Nanobody designs against an Asp23 family protein

The target is an Asp23 family protein from Pseudonocardiales, possibly a single domain of it.

Target sequence: MGAADRDPADGADPTEFAEVVARAVTEHPAVARLDGGPHGVIATHLPGRRVVGVRALERGEPVEVGVVLRWGHSLPRVADELRERVRAVAGHVPVDVTITGVTAPTEETDGSGHPS

Starting nanobody, numbered sequentially along the chain: DVQLVESGGGLVNPGGSLRLSCAASGRTLSSYSTGWFRQAPGKEREFVVAITPSGLITDAVSLEGRFTISRDNAKNTVYLQINSLRPEDTAVYYCASGGESPLTDLPDEGYYDYWGQGTLVTVSS

Here is the predicted structure of the unmutated complex.
Amino acid sequence: MGAADRDPADGADPTEFAEVVARAVTEHPAVARLDGGPHGVIATHLPGRRVVGVRALERGEPVEVGVVLRWGHSLPRVADELRERVRAVAGHVPVDVTITGVTAPTEETDGSGHPS
Amino acid sequence: DVQLVESGGGLVNPGGSLRLSCAASGRTLSSYSTGWFRQAPGKEREFVVAITPSGLITDAVSLEGRFTISRDNAKNTVYLQINSLRPEDTAVYYCASGGESPLTDLPDEGYYDYWGQGTLVTVSS
Repeated sequence: MGAADRDPADGADPTEFAEVVARAVTEHPAVARLDGGPHGVIATHLPGRRVVGVRALERGEPVEVGVVLRWGHSLPRVADELRERVRAVAGHVPVDVTITGVTAPTEETDGSGHPS
Repeated sequence: DVQLVESGGGLVNPGGSLRLSCAASGRTLSSYSTGWFRQAPGKEREFVVAITPSGLITDAVSLEGRFTISRDNAKNTVYLQINSLRPEDTAVYYCASGGESPLTDLPDEGYYDYWGQGTLVTVSS
């Protein structure tokens, strides 16, 4: 399935919603990566593969996300900010944020994707 | 010239863990998708896990979440953490780098421009 704009009759990419949620999560500067949590269970299951770190089956249903955060951030504040970002794309649904770890300090650079 | 060099393979006991590394030169891995594939003796190469520039991750369902990818931008290196190793995980593991693609495309070898030469993981039986 392609990602290009198409007539609805051409079929939609079945991972589009989970990918949109995952992208909203990874855009937060404190997020180092998505993570499936203990036993890898936080995921969206698709035929033959998974979207890791986000359980998001369809809009209007509860969402679960698993993340590793960069060090140096308030965990409660980041969790609240992540819930807001997810609700912006998923609607007014319960969002469960699991922080599975925090990275060690990294070299800072000026540029997108880094905590500064 | 883009080069990808895998390392960290070796002989390991069942139930053990192993971390593979994919160090890149000539390309900043944080700006491209990186995937891990493996090829067991006598079988076709199969998808394991991949990460996008933005940090989205997709993996193969059959591997039951035992394979975790991560990226260290300061070292321009992507890792594969393999847990709960089984004899059927014995394979040559390859890293591959390709441009930005939808998650649905990352399991397809055709979306990767550059490949490492592989590192052998042997799980004793």

All structures and binding outcomes described here are computed predictions, not measurements.

The first design, L56F+T104V, is a far poorer predicted binder than the starting nanobody. In the starting complex, L56 of CDR2 lies against the target's helical residues E19, A22, R23 and T26, while T104 of CDR3 hydrogen bonds to target D13 and touches T15 and R49. The variant cannot be placed reliably on the target. A rigid ring may fit the helix badly, and valine lacks threonine's hydroxyl, but the two effects cannot be separated.

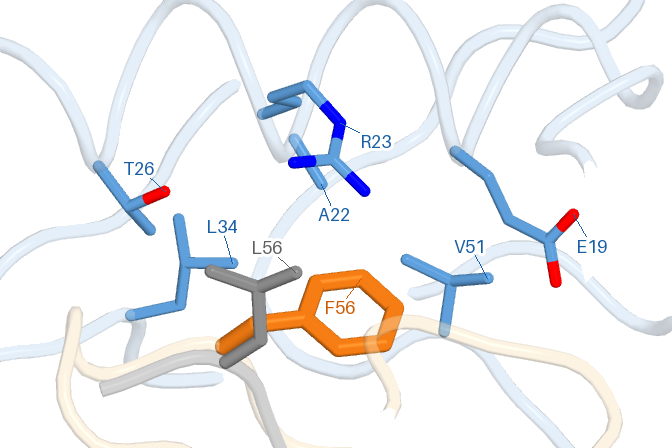
L56F, with the old side chain in gray, the new one in orange, and target residues including E19, A22, R23 and T26 in blue. Each close-up shows one of several predicted models, with close polar atoms joined by dashes; the discussion ignores those that don't recur across predictions.

S54I, in CDR2, is predicted to be harmful. Serine makes a hydrogen bond involving backbone with target T26, whereas isoleucine leans against R23. The binder shifts: its L103 reaches target T15, but its L56, D59 and T104 lose contact with R23, V52 and R49, respectively. A branched hydrophobic group here seems to unsettle the wider interface.

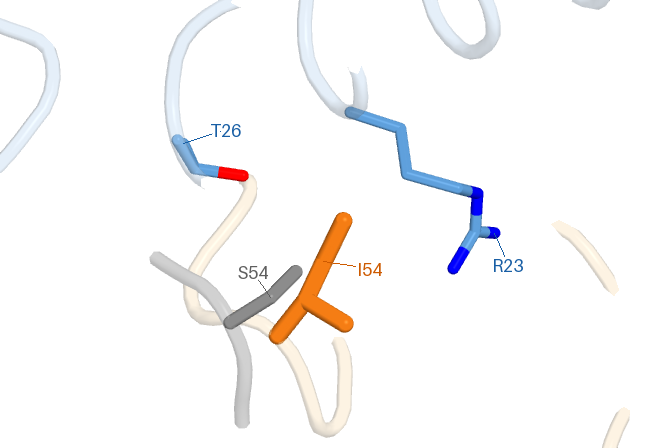
S54I beside target R23 and T26.

D59E+T104S comes out behind in the prediction. D59 of CDR2 pairs backbone to backbone with the target's strand residue R50, forms a salt bridge with it, and also touches V52. Both mutations are conservative, yet no dependable binding mode emerges. Glutamate's extra length could misplace the charge, or position 104 could miss threonine's methyl group.

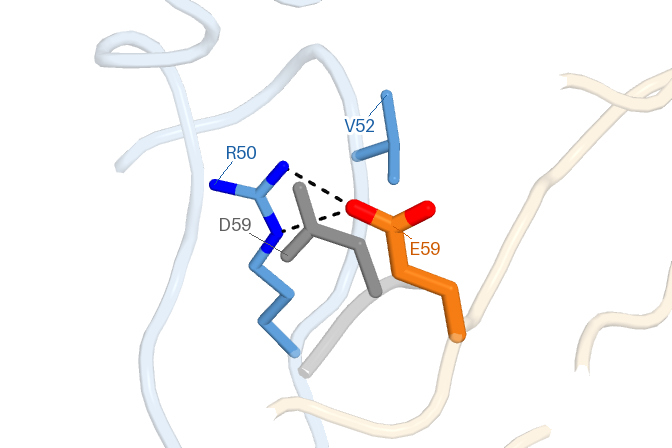
D59E with target R50 and V52.

D59E+E100G is predicted to be strongly deleterious, and its placement on the target is uncertain. E100, in CDR3, has no consistent target contact to lose, so suspicion falls on the salt bridge between D59 and target R50. However, glycine could also loosen CDR3.

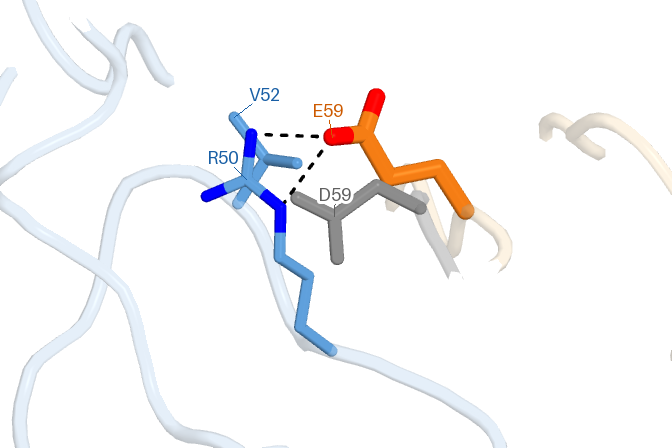
D59E near target R50 and V52.

With L56P+D59Q, the design falls far behind in the prediction and has no well-defined complex. Proline restricts the backbone and removes much of the side chain that covers the target helix, while glutamine cannot form a salt bridge with target R50. Either change could be enough.

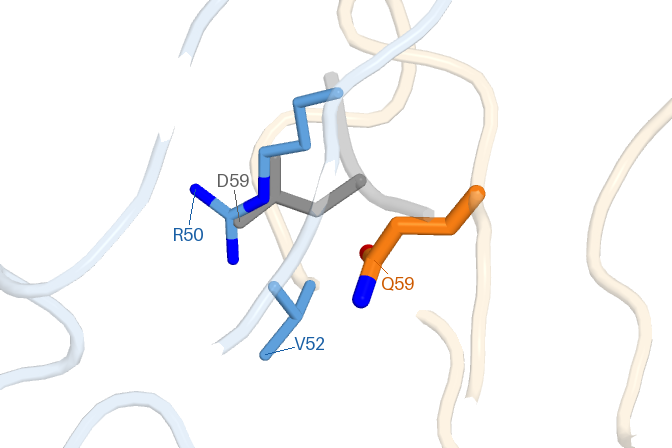
D59Q with target R50 and V52.

I57F+T58W is predicted to be very harmful. In CDR2, I57 rests against target V52 and pairs with its backbone, and T58 hydrogen bonds to the backbone of target R50. The variant finds no convincing position. Adjacent aromatics in place of two beta-branched residues may disturb this strand-like pairing.

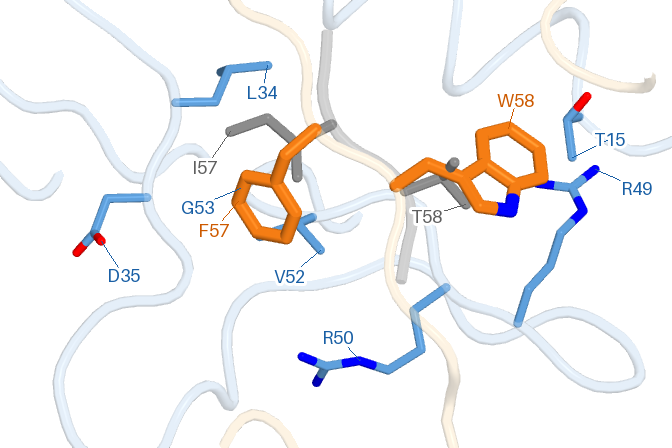
I57F+T58W laid onto the earlier design's pose, with target residues including R49, R50 and V52.

D59K alone gives a much poorer predicted binder, again without a reliable pose. It puts a positive charge where aspartate forms the salt bridge with target R50, so repulsion is the likely cause. Together with the glutamate and glutamine designs, this suggests that the site prefers a short acidic side chain, although only lysine is tested by itself.

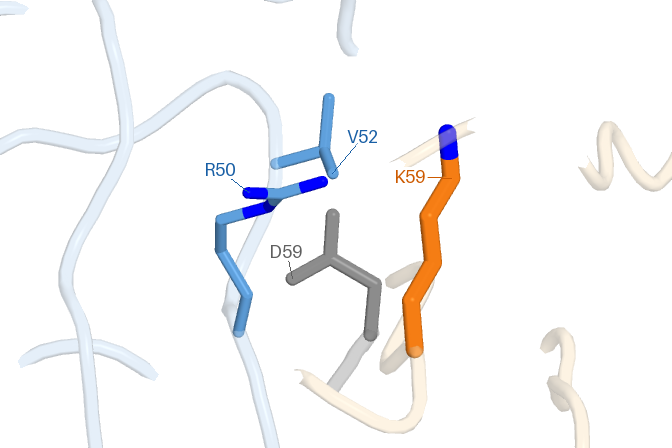
D59K beside target R50 and V52.

I57L+L103H is predicted to be deleterious, and the modelled complex is too uncertain to yield contacts. Leucine gives up the beta branching of I57, next to target V52. Histidine puts a polar ring in place of CDR3's L103, which touches target E19 and V51. Neither can be blamed individually. The starting nanobody remains the running best.

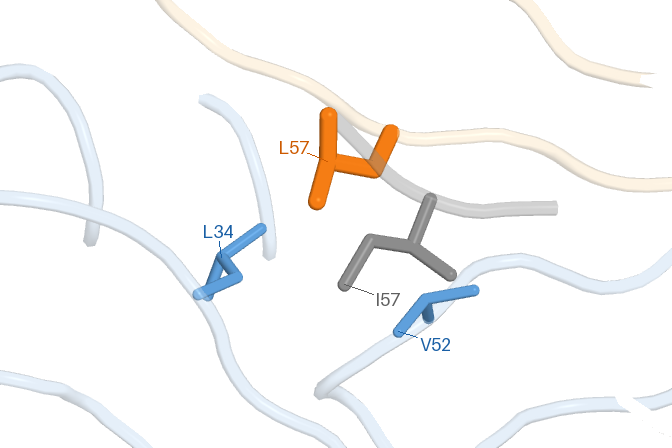
I57L with target L34 and V52.

L56M+L103I comes out ahead in the prediction and becomes the running best. M56 covers the same target residues as leucine did (E19, A22, R23 and T26), while I103 keeps E19 and lets go of V51. The binder settles into a shifted pose in which its I51 meets target R33, its G55 pairs with the backbone of target L34, and its framework residue V61 reaches target H45. This broader interface plausibly explains the gain. Methionine's flexibility may permit the shift, but the credit belongs to the pair.

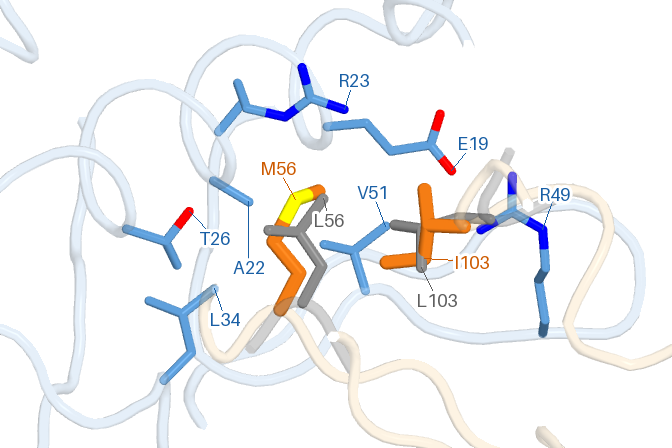
L56M+L103I among target residues including E19, A22, R23, T26 and V51.

Added to this new running best, T52S+D59E is predicted to be highly deleterious. T52 of CDR2 only grazes target D10, whereas D59 still holds target R50 through both backbone and charge. No trustworthy pose is found. Glutamate at 59 has now appeared in three poorer designs with different partners, which implicates it without isolating it.

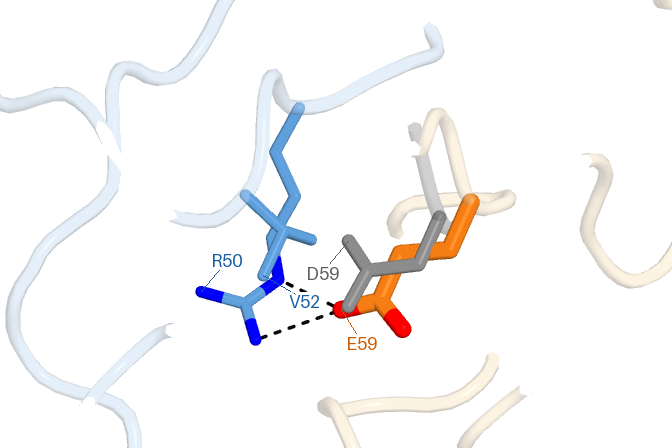
D59E next to target R50 and V52.

The prediction puts I57P far behind the running best, with no settled binding mode. I57 pairs with the backbone of target V52, and proline has no amide hydrogen to donate and suits a strand poorly. Disrupted pairing is the probable explanation, perhaps along with weaker side-chain contact.

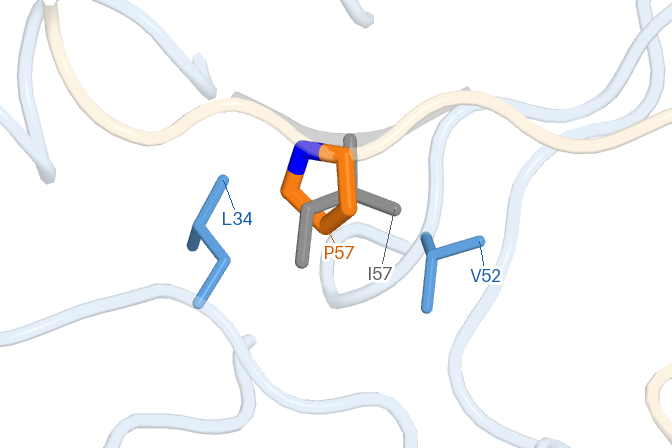
I57P with target L34 and V52.

T58S makes a far poorer predicted binder. Serine keeps the hydrogen bond to the backbone of target R50, but the pose moves: the binder's P107 gains contact with target R49, and its framework residue D72 loses contact with target E107. These changes hardly explain so large a drop. Threonine's beta branch may help hold CDR2 in shape, in which case the hydroxyl alone is insufficient.

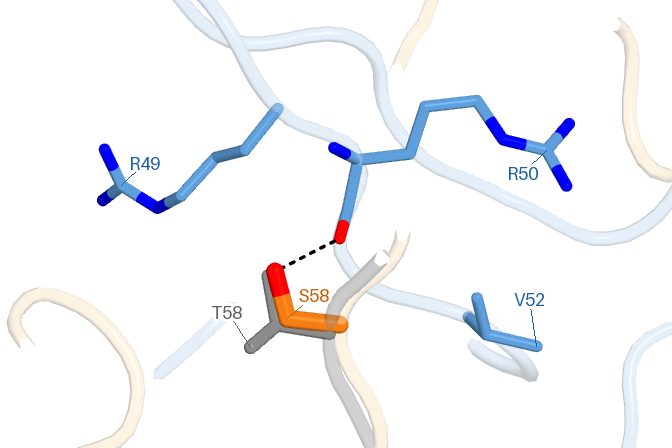
T58S beside target R49, R50 and V52.

S54L is predicted to be severely harmful. Leucine cannot reproduce a hydroxyl's hydrogen bonding where S54 meets target T26, and the variant cannot be positioned with any certainty. As with isoleucine, a bulky nonpolar side chain appears ill suited to this spot.

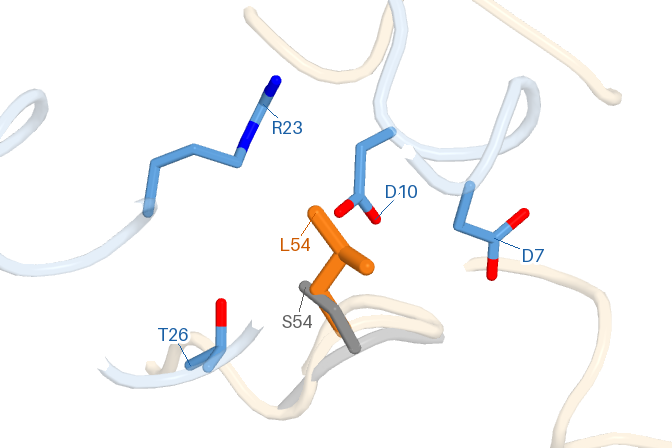
S54L laid onto the earlier design's pose, with target D7, D10, R23 and T26.

At the same position, S54N is predicted to be beneficial and is carried forward into the running best. Asparagine gives up serine's hydrogen bond to target T26 and only brushes T26 and A32, so the contacts do not account for the improvement. That bond is evidently dispensable, and the results at 54 may instead reflect a preference for a small polar residue.

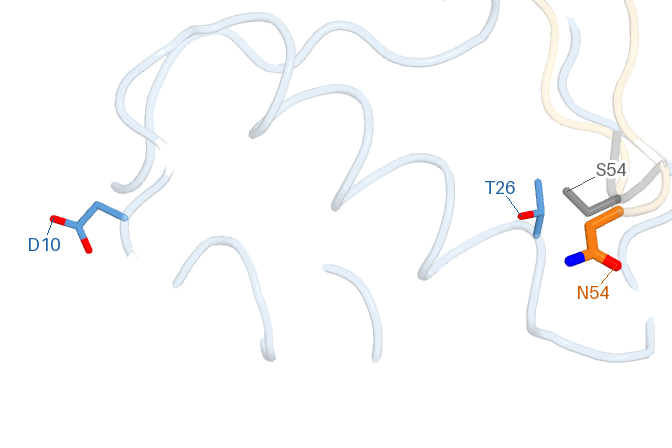
S54N near target D10 and T26.

T104R yields a better predicted binder and also joins the running best. In the preceding pose, T104 lies against target R49. Arginine makes only glancing contact with R49 and E19, and the binder's M56 loses its contact with target E19. The direct contacts offer no explanation. A positive charge might complement nearby acidic target residues such as E19, but no salt bridge is modelled.

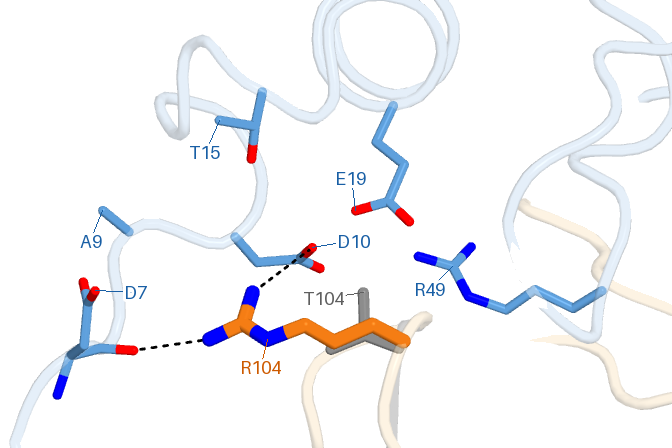
T104R with target residues including D7, D10, E19 and R49.

T58W, this time on its own, comes out behind in the prediction. Tryptophan trades threonine's hydrogen bond to the backbone of target R50 for one to E19 and lies against R49 and V51, while the binder's I103 loses contact with target E19. The new contacts apparently do not make up for the old ones. Like serine, tryptophan also lacks the beta branch that may support this stretch of CDR2.

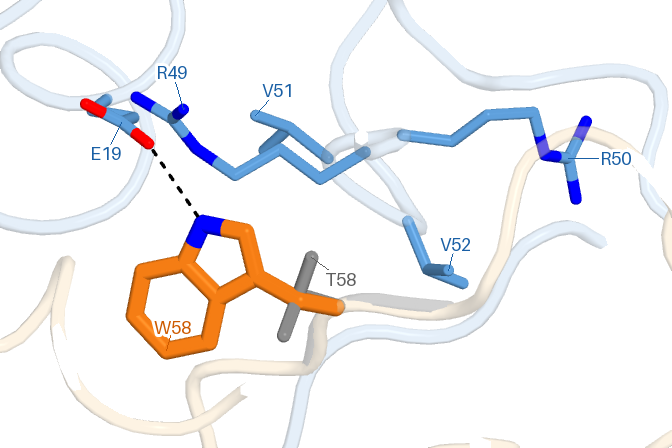
T58W among target E19, R49, R50, V51 and V52.

The best design overall carries S54N+L56M+L103I+T104R. It is a far better predicted binder than the starting nanobody, and its interface is modelled with confidence.

Final sequence: DVQLVESGGGLVNPGGSLRLSCAASGRTLSSYSTGWFRQAPGKEREFVVAITPNGMITDAVSLEGRFTISRDNAKNTVYLQINSLRPEDTAVYYCASGGESPIRDLPDEGYYDYWGQGTLVTVSS

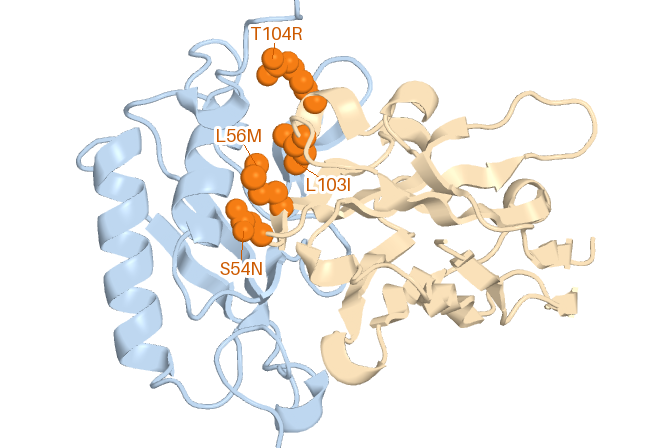
The whole final complex, with the target in pale blue, the binder in pale orange, and side chains that differ from the start as orange spheres.

Against this target, the predictions favor an interface carried by CDR2. The binder's G55, I57 and D59 pair with the backbones of target L34, V52 and R50, and T58 adds a hydrogen bond to the R50 backbone. They favor beta-branched isoleucine at 57, threonine at 58, and aspartate at 59 for the salt bridge with R50. Around this core, the binder's I51 meets target R33, V61 meets H45, R49 and R50, and framework residues 72 to 74 meet E107. These positions are untested, and D72 places a like charge near target E107.

The gains come from the positions facing the target's helix around E19 to T26: flexible, hydrophobic methionine at 56 together with isoleucine at 103, small polar asparagine at 54, and arginine at 104, the last two for reasons that remain unclear. The predictions argue against bulky hydrophobic residues at 54, proline at 57, serine or tryptophan at 58, and a positive charge at 59. Glutamate or glutamine at 59, phenylalanine or proline at 56, phenylalanine or leucine at 57, and histidine at 103 are also suspect, though each appears only alongside another mutation.